Designing an antibody Fv against a bacterial glutamine amidotransferase

The target is a bacterial glutamine amidotransferase, or possibly one domain of it. The site spans two helical stretches and the neighbouring loops and strands.

Target sequence: MLGICYGCQLLNVWRGGSLYQHLPDLEHVQLRHQRRQREESVPRHFVRIEPHSKLAQILGMEQTEVVSAHHQAIREPGKNLKVVACSPDSVVEAVEDPSLPFFIGVQWHPERDPDAPATRALFRAFVRACLEE

Starting Fv: VH: QVQLVQSGAEVKKPGSSVKVSCKASGYTFVFYLIHWVRQAPGQGLEWIGWISPLVGTTEYNEKFKGKATITADESTNTAYMELSSLRSEDTAVYYCARFDSDRGEYYWGQGTLVTVSS VL: DIQMTQSPSTLSASVGDRVTITCRSSQSVKFGEYFSDLEWYQQKPGKAPKLLIYKASELVSGVPARFSGSGSGTEFTLTISSLQPDDFATYYCFQDPGSSKTFGQGTKVEVK

This is the structural model for those sequences.
């Protein structure tokens, strides 16, 4: 399973987790995670990916720049979900269930950056997971 | 059952090269990095680098850049590590390893002794 | 590049002792300190290394509870609360701060 942006948040809530409802209300959030009014482009920022996570191994990287368009984020991860990526301002950017072959949620928008190495790796892995039995 | 089976011991002359293989079984090969680590006799561990079999990207310890080349062949579920311009200080046991995110531990190959002597 | 320094290099101890090994890195963990990428390995002669602890303090499944890790930033500690005969081995810290991965030089825990 792969959850993207709101899909990541839905996976978390379905596992009994919680969300921050508005990131700009949090004192520690210093980066832009969504476009402000009248901006022409969505913000980009780096995420660090936990080195031993399935996400890091699939992407072949432990950090990447991502396209961000969200004002909510995971507060408490749901049952059996591990936080595996964060922004520099400690916003959760990915979760996974390491007990399942492929169960990953990412908070950013890989579909808006189709030529990015991380995007290609993530969707290639998803297709491979769908073909594996 | 996850297994990493490495090629056998090698004796090489200085200035030559060696290619060690690591055949994986029991898991989806392309979903996991393959790490290479060496240990010279009586010495500590040295991380050499890793490869993502899915995308072919590699990372190397700075000490081994230009010295080691790590590759993978997903059709045979095999990773390779080649060392060039061998010197006596390259005598070591070379390990491949794969981390299992669920168990929180590495699966290690059995090790390959590479001996460099004239 | 990151330098990892362990202390002590050799430690003589008896069964039942509390053992503490320190690892110091030349650089702090990145990205808001949410993740620590420090790991502790155990190695016995003639065997491959075994991961004990990852993310500085997360115990690997099946590793005895007498092992614990702590620390953040640049200083990390492995503790064995009551040393057992099976714990005489060499211990390595390992840090992955981005693209560079480095082992400490090792700490040999031997019979007093």
């Amino acid at each position: 399973m792969l959850g993207i942006c709101y899909g990541c948040q839905l996976l978390n809530v379905w596992r009994g987790g919680s969300l921050y409802q508005h990131l700009p209300d949090l004192e520690h959030v210093q980066l832009r995670h969504q476009r402000r009014q009248r901006e022409e482009s969505v913000p980009r920022h780096f995420v660090r990916i936990e080195p031993h996570s399935k996400l890091a191994q699939i992407l072949g990287m432990e950090q990447t720049e991502v396209v961000s368009a969200h004002h909510q984020a995971i507060r408490e991860p749901g049952k059996n979900l591990k936080v595996v990526a964060c922004s520099p301002d400690s916003v959760v950017e990915a979760v996974e269930d390491p007990s399942l072959p492929f169960f990953i949620g990412v908070q950013w928008h890989p579909e808006r950056d189709p030529d990015a190495p991380a995007t290609r790796a993530l969707f290639r892995a998803f297709v491979r997971a769908c073909l594996e039995e | 059952q996850v297994q990493l089976v490495q090629s056998g011991a090698e004796v090489k002359k200085p200035g030559s090269s060696v290619k060690v293989s690591c055949k994986a079984s029991g898991y989806t090969f392309v979903f996991y990095l393959i790490h290479w680590v060496r240990q010279a006799p009586g010495q500590g561990l040295e991380w050499i680098g890793w490869i993502s079999p899915l995308v072919g990207t590699t990372e190397y310890n700075e000490k081994f850049k230009g010295k080691a080349t790590i590759t993978a062949d997903e059709s045979t579920n095999t990773a390779y590590m080649e060392l060039s311009s061998l010197r006596s200080e390259d005598t070591a046991v070379y390990y491949c390893a794969r981390f299992d995110s669920d168990r929180g531990e590495y699966y290690w190959g059995q090790g390959t002794l590479v001996t460099v002597s004239s | 590049d990151i330098q990892m320094t362990q202390s002590p290099s050799t430690l003589s101890a008896s069964v039942g002792d509390r053992v503490t090994i320190t690892c110091r890195s030349s650089q702090s963990v990145k990205f808001g300190e949410y993740f620590s990428d420090l790991e502790w390995y155990q190695q016995k002669p003639g065997k491959a290394p075994k991961l004990l602890i990852y993310k500085a303090s997360e115990l690997v499944s099946g590793v005895p509870a007498r092992f614990s890790g702590s620390g953040s930033g640049t200083e990390f500690t492995l503790t064995i609360s009551s040393l057992q005969p099976d714990d005489f081995a060499t211990y390595y810290c390992f840090q992955d701060p981005g693209s560079s991965k480095t082992f400490g030089q090792g700490t040999k825990v031997e019979v007093k």

No experimental measurements enter here, so structures and binding effects are all computational predictions. Residues are numbered sequentially along each chain, not by an antibody scheme.

In the starting model, the heavy chain covers the helices around target Q57 and R128, the light chain lies across target R48 and V83 to C86, and both meet at target H52. Each design is made from and compared with the reference, meaning the best design so far.

Heavy-chain F99T is expected to weaken binding greatly. The phenylalanine, in CDR-H3, rests against target H52 while its backbone hydrogen-bonds to target Q57. With threonine, the Fv cannot be placed reliably. Threonine has the same backbone groups, so the missing ring is the likelier cause.

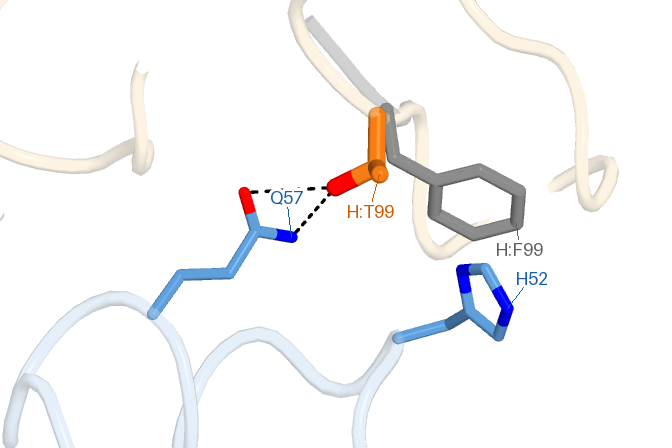
Heavy-chain F99T beside target H52 and Q57, with the old side chain gray, the new one orange and target residues blue. Dashes in these pictures mark polar contacts in a single prediction; some don't hold up in repeat predictions, and the text doesn't count them.

As for heavy-chain S52N + L54A in CDR-H2, predicted binding ends up far worse. The serine only grazes the target, but the leucine sits against target I58, R124 and A125. The mutant has no trustworthy pose. Losing that hydrophobic cover is a plausible reason, though the two mutations cannot be separated.

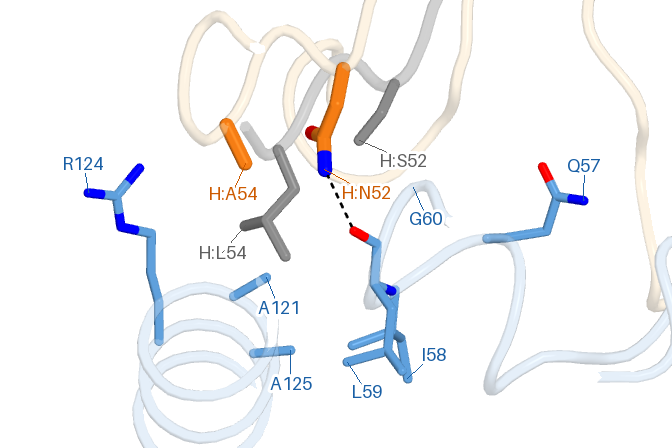
Heavy-chain S52N + L54A with target Q57, I58, G60, R124 and A125.

Following light-chain E39Y in CDR-L1, the target is predicted to be bound about as well as by the reference. Glutamate and tyrosine both touch target H52 and hydrogen-bond to it, which suggests that this contact needs no negative charge. Some packing shifts elsewhere, and the reference keeps its glutamate.

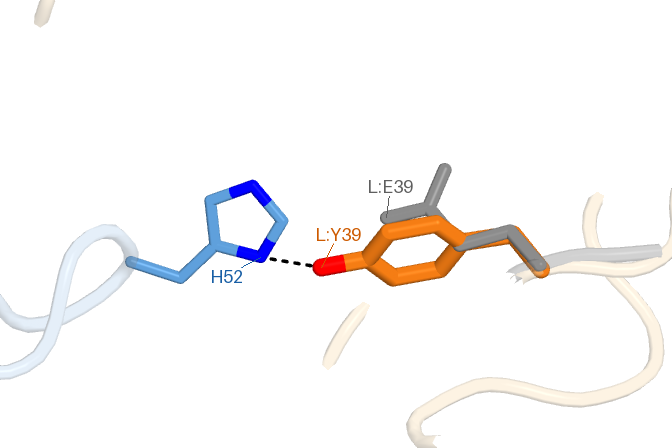
Light-chain E39Y at target H52, with the old binder laid onto the new pose.

Heavy-chain T57N + light-chain F35H is expected to improve binding. In CDR-H2, threonine hardly reaches target G60, whereas asparagine lies against it and hydrogen-bonds to its backbone. In CDR-L1, phenylalanine's packing on target E50 and V83 to C86 gives way to a histidine hydrogen bond with E50. Nearby, light-chain F31 picks up target I49 and E50, while light-chain D37 loses its salt bridge to target R48. Either new hydrogen bond could contribute, and both mutations go into the reference.

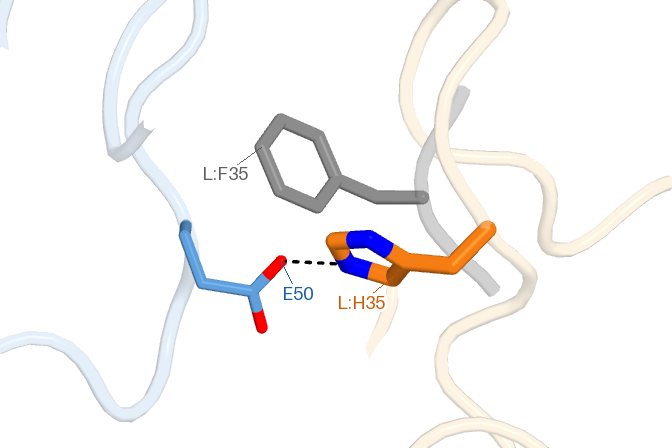
Light-chain F35H at target E50, with the old binder superposed on the new pose.

As for heavy-chain N57D, the Fv ends up binding far worse in the prediction, with no dependable pose. Asparagine's amide can donate a hydrogen bond to the backbone of target G60. Aspartate is nearly the same shape but cannot donate, and it probably puts a negative charge beside a carbonyl oxygen. Asparagine stays.

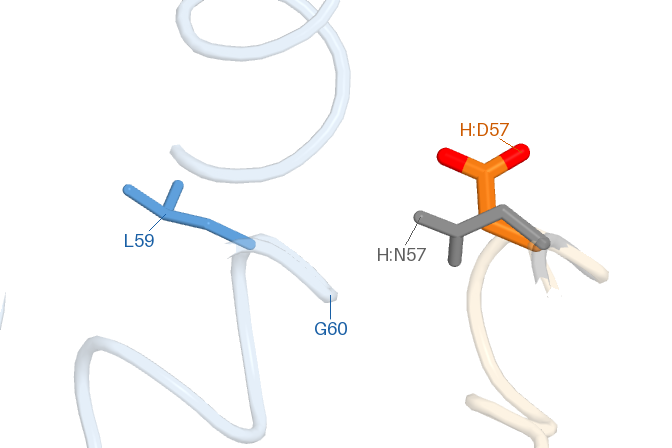
Heavy-chain N57D next to target L59 and G60.

Following heavy-chain L54P + Y106F, modelled binding is much weaker than the reference's. Proline keeps the backbone hydrogen bond to target R124 but gives up leucine's packing on target I58, A125 and R128. In CDR-H3, phenylalanine only brushes target H52, where tyrosine packs against it. Heavy-chain F31 also loses target A125 and R128. A loosened hold on the helices could explain the result, but neither mutation is tested alone.

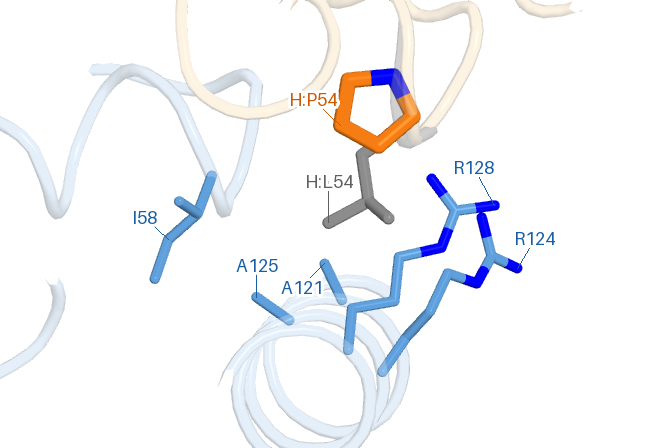
Heavy-chain L54P among target I58, A121, R124, A125 and R128.

Heavy-chain L54F is expected to weaken binding sharply. This time the position changes alone, and no convincing pose results. Phenylalanine is hydrophobic too, so the space by target I58 and A125 seems to select for leucine's size and shape.

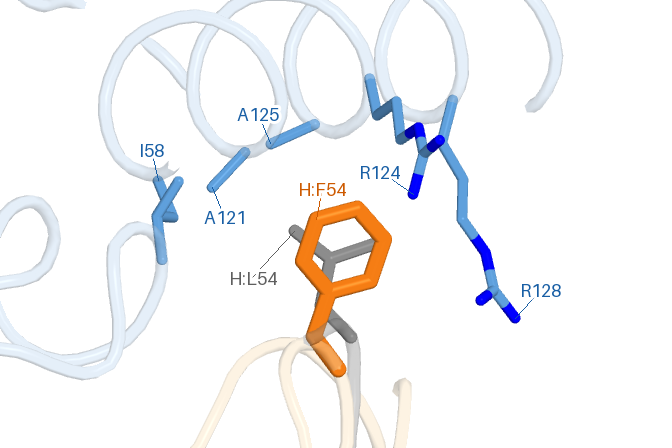
Heavy-chain L54F with target I58, A121, R124, A125 and R128.

As for light-chain D96T + P97F in CDR-L3, computed binding ends up better. Threonine keeps the contact with target P51 while removing a negative charge close to target E62. Proline scarcely meets target R48, whereas phenylalanine packs against it and adds a backbone hydrogen bond. Less repulsion, the new contact or both may be responsible. The pair is carried forward.

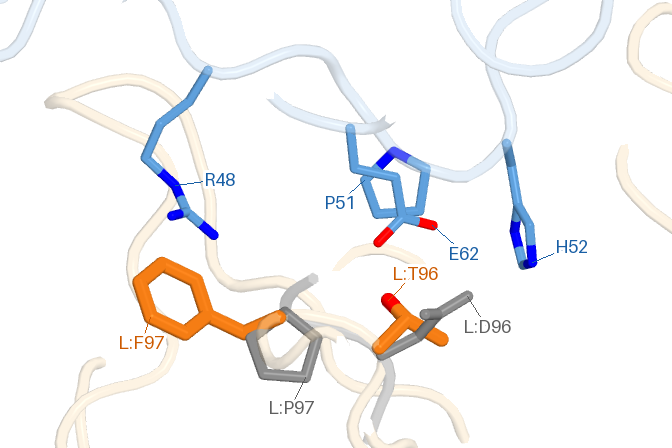
Light-chain D96T + P97F near target R48, P51, H52 and E62.

Following heavy-chain S101Q in CDR-H3, predicted binding is about level with the reference. Like serine, glutamine touches target K54 and hydrogen-bonds to target Q57 and the H52 backbone. Its added contact with target S53 brings no clear benefit, so serine remains.

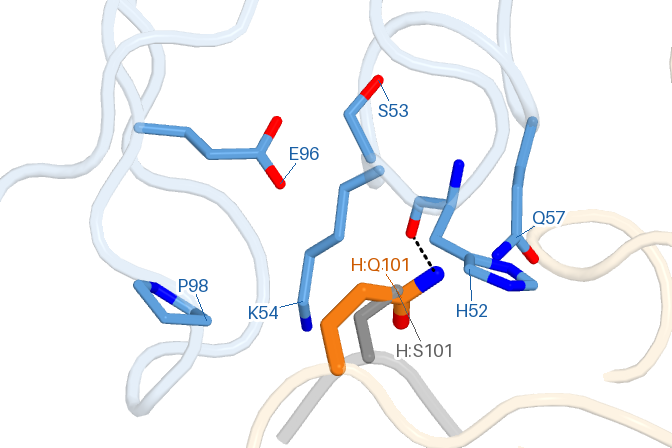
Heavy-chain S101Q alongside target H52, S53, K54 and Q57.

Light-chain E33Y is expected to leave binding roughly as is. This CDR-L1 glutamate skims target S90, and tyrosine packs against it with no other contacts changing. The spot seems peripheral, and the mutation is not kept.

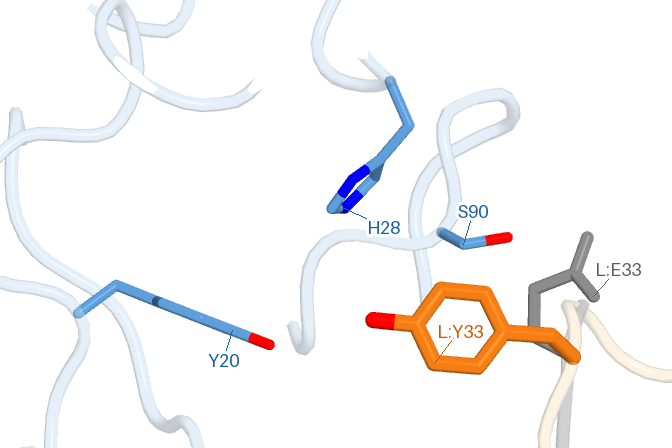
Light-chain E33Y with target Y20, H28 and S90.

As for heavy-chain Y106A, the Fv is predicted to end up binding better. In the reference, this tyrosine both touches and hydrogen-bonds to target H52, while alanine makes no steady contact, so the local change does not explain the gain. Elsewhere, heavy-chain F31 gains target K54 and F102 and heavy-chain V30 gains target R128, though other contacts go, including the bond from heavy-chain S101 to target Q57. Removing bulk may let the heavy chain settle differently. Alanine joins the reference.

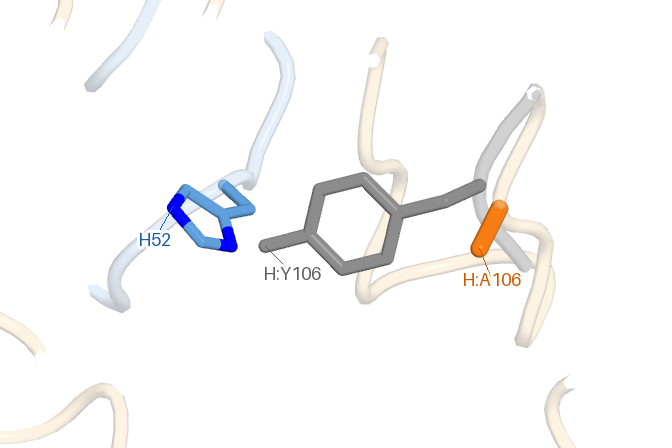
Heavy-chain Y106A and target H52.

Following heavy-chain L54V + light-chain D37R, the target is expected to be bound far more weakly than by the reference. Valine is shorter than the leucine that reaches target I58, R124 and A125. Arginine might relieve the CDR-L1 aspartate's repulsion with target E50, but it adds bulk beside target P51. No reliable pose emerges, and either mutation could be at fault.

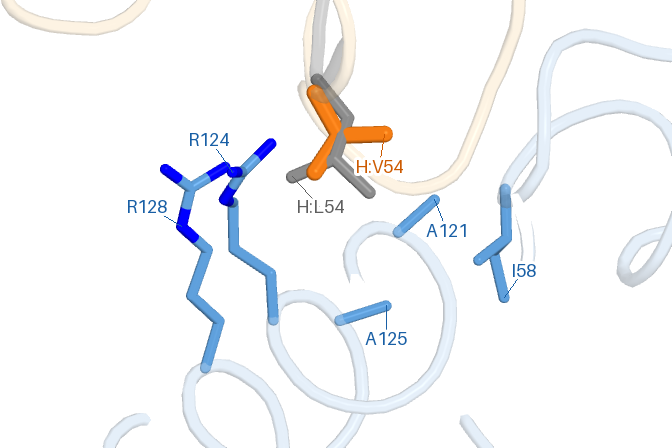
Heavy-chain L54V facing target I58, A121, R124, A125 and R128.

Heavy-chain F31P + S101G is expected to weaken binding. The CDR-H1 phenylalanine nestles among target K54, I58, F102, A125, R128 and A129, whereas proline just grazes target Q57 and I58. Glycine keeps the backbone-to-backbone bond with target H52 but lacks the serine hydroxyl that bonds to the backbone of target P51 to S53. Both losses plausibly matter, and the reference stands.

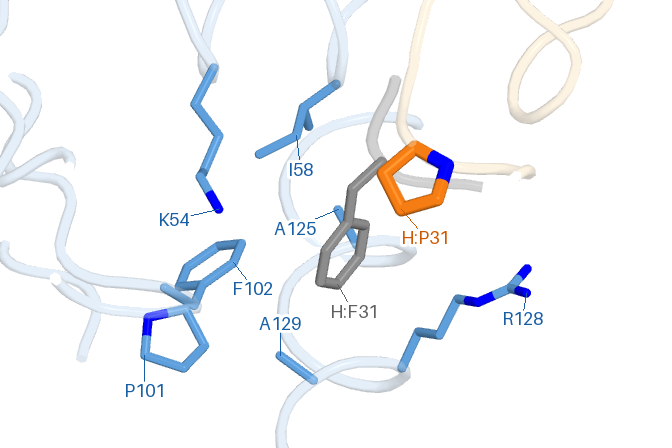
Heavy-chain F31P among target K54, I58, F102, A125, R128 and A129.

As for heavy-chain D102L in CDR-H3, modelled binding ends up worse. Aspartate sits near the like-charged target E96, but it also touches target S53 and P98 and makes a backbone hydrogen bond to target K82. Leucine lies against target E50, H52 and S53 instead, and heavy-chain H35 loses its hold on H52. The rearrangement apparently costs more than removing the repulsion saves.

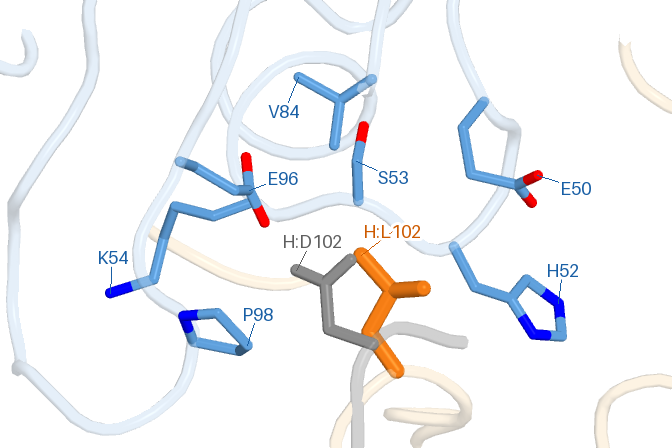
Heavy-chain D102L with target E50, H52, S53, E96 and P98.

The best design overall carries heavy-chain T57N + Y106A and light-chain F35H + D96T + P97F. Its interface is modelled with confidence, and it is predicted to bind far better than the starting Fv.

Final Fv: VH: QVQLVQSGAEVKKPGSSVKVSCKASGYTFVFYLIHWVRQAPGQGLEWIGWISPLVGNTEYNEKFKGKATITADESTNTAYMELSSLRSEDTAVYYCARFDSDRGEAYWGQGTLVTVSS VL: DIQMTQSPSTLSASVGDRVTITCRSSQSVKFGEYHSDLEWYQQKPGKAPKLLIYKASELVSGVPARFSGSGSGTEFTLTISSLQPDDFATYYCFQTFGSSKTFGQGTKVEVK

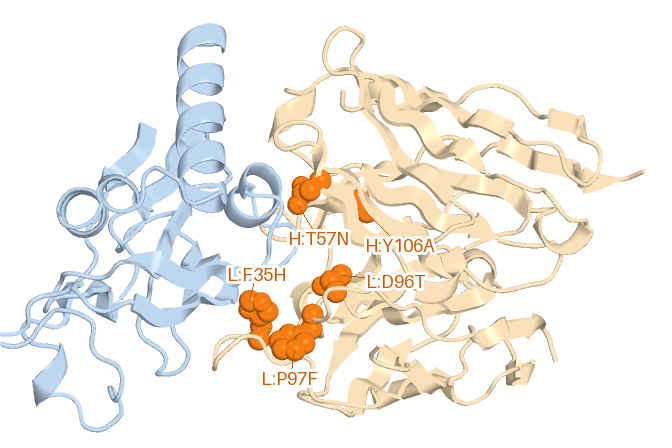
The whole final complex, with the target pale blue, the binder pale orange and side chains that differ from the start as orange spheres.

On the target's helices, the predictions favor well-fitted hydrophobic side chains around I58 and A125: leucine at heavy-chain 54 and, on the evidence of a paired change, phenylalanine at heavy-chain 31. At target H52 they favor a ring at heavy-chain 99 but a small residue at heavy-chain 106. Polar side chains suit the exposed backbone, with asparagine at heavy-chain 57 for target G60, and serine or glutamine at heavy-chain 101 for the H52 loop. The favored light chain has histidine at 35 facing target E50, neutral threonine at 96 and phenylalanine at 97 against target R48, although each is tested only within a pair.

The predictions argue against replacing heavy-chain L54, shrinking heavy-chain F99, putting an acid at heavy-chain 57, or swapping heavy-chain D102 for leucine merely because a like charge sits nearby.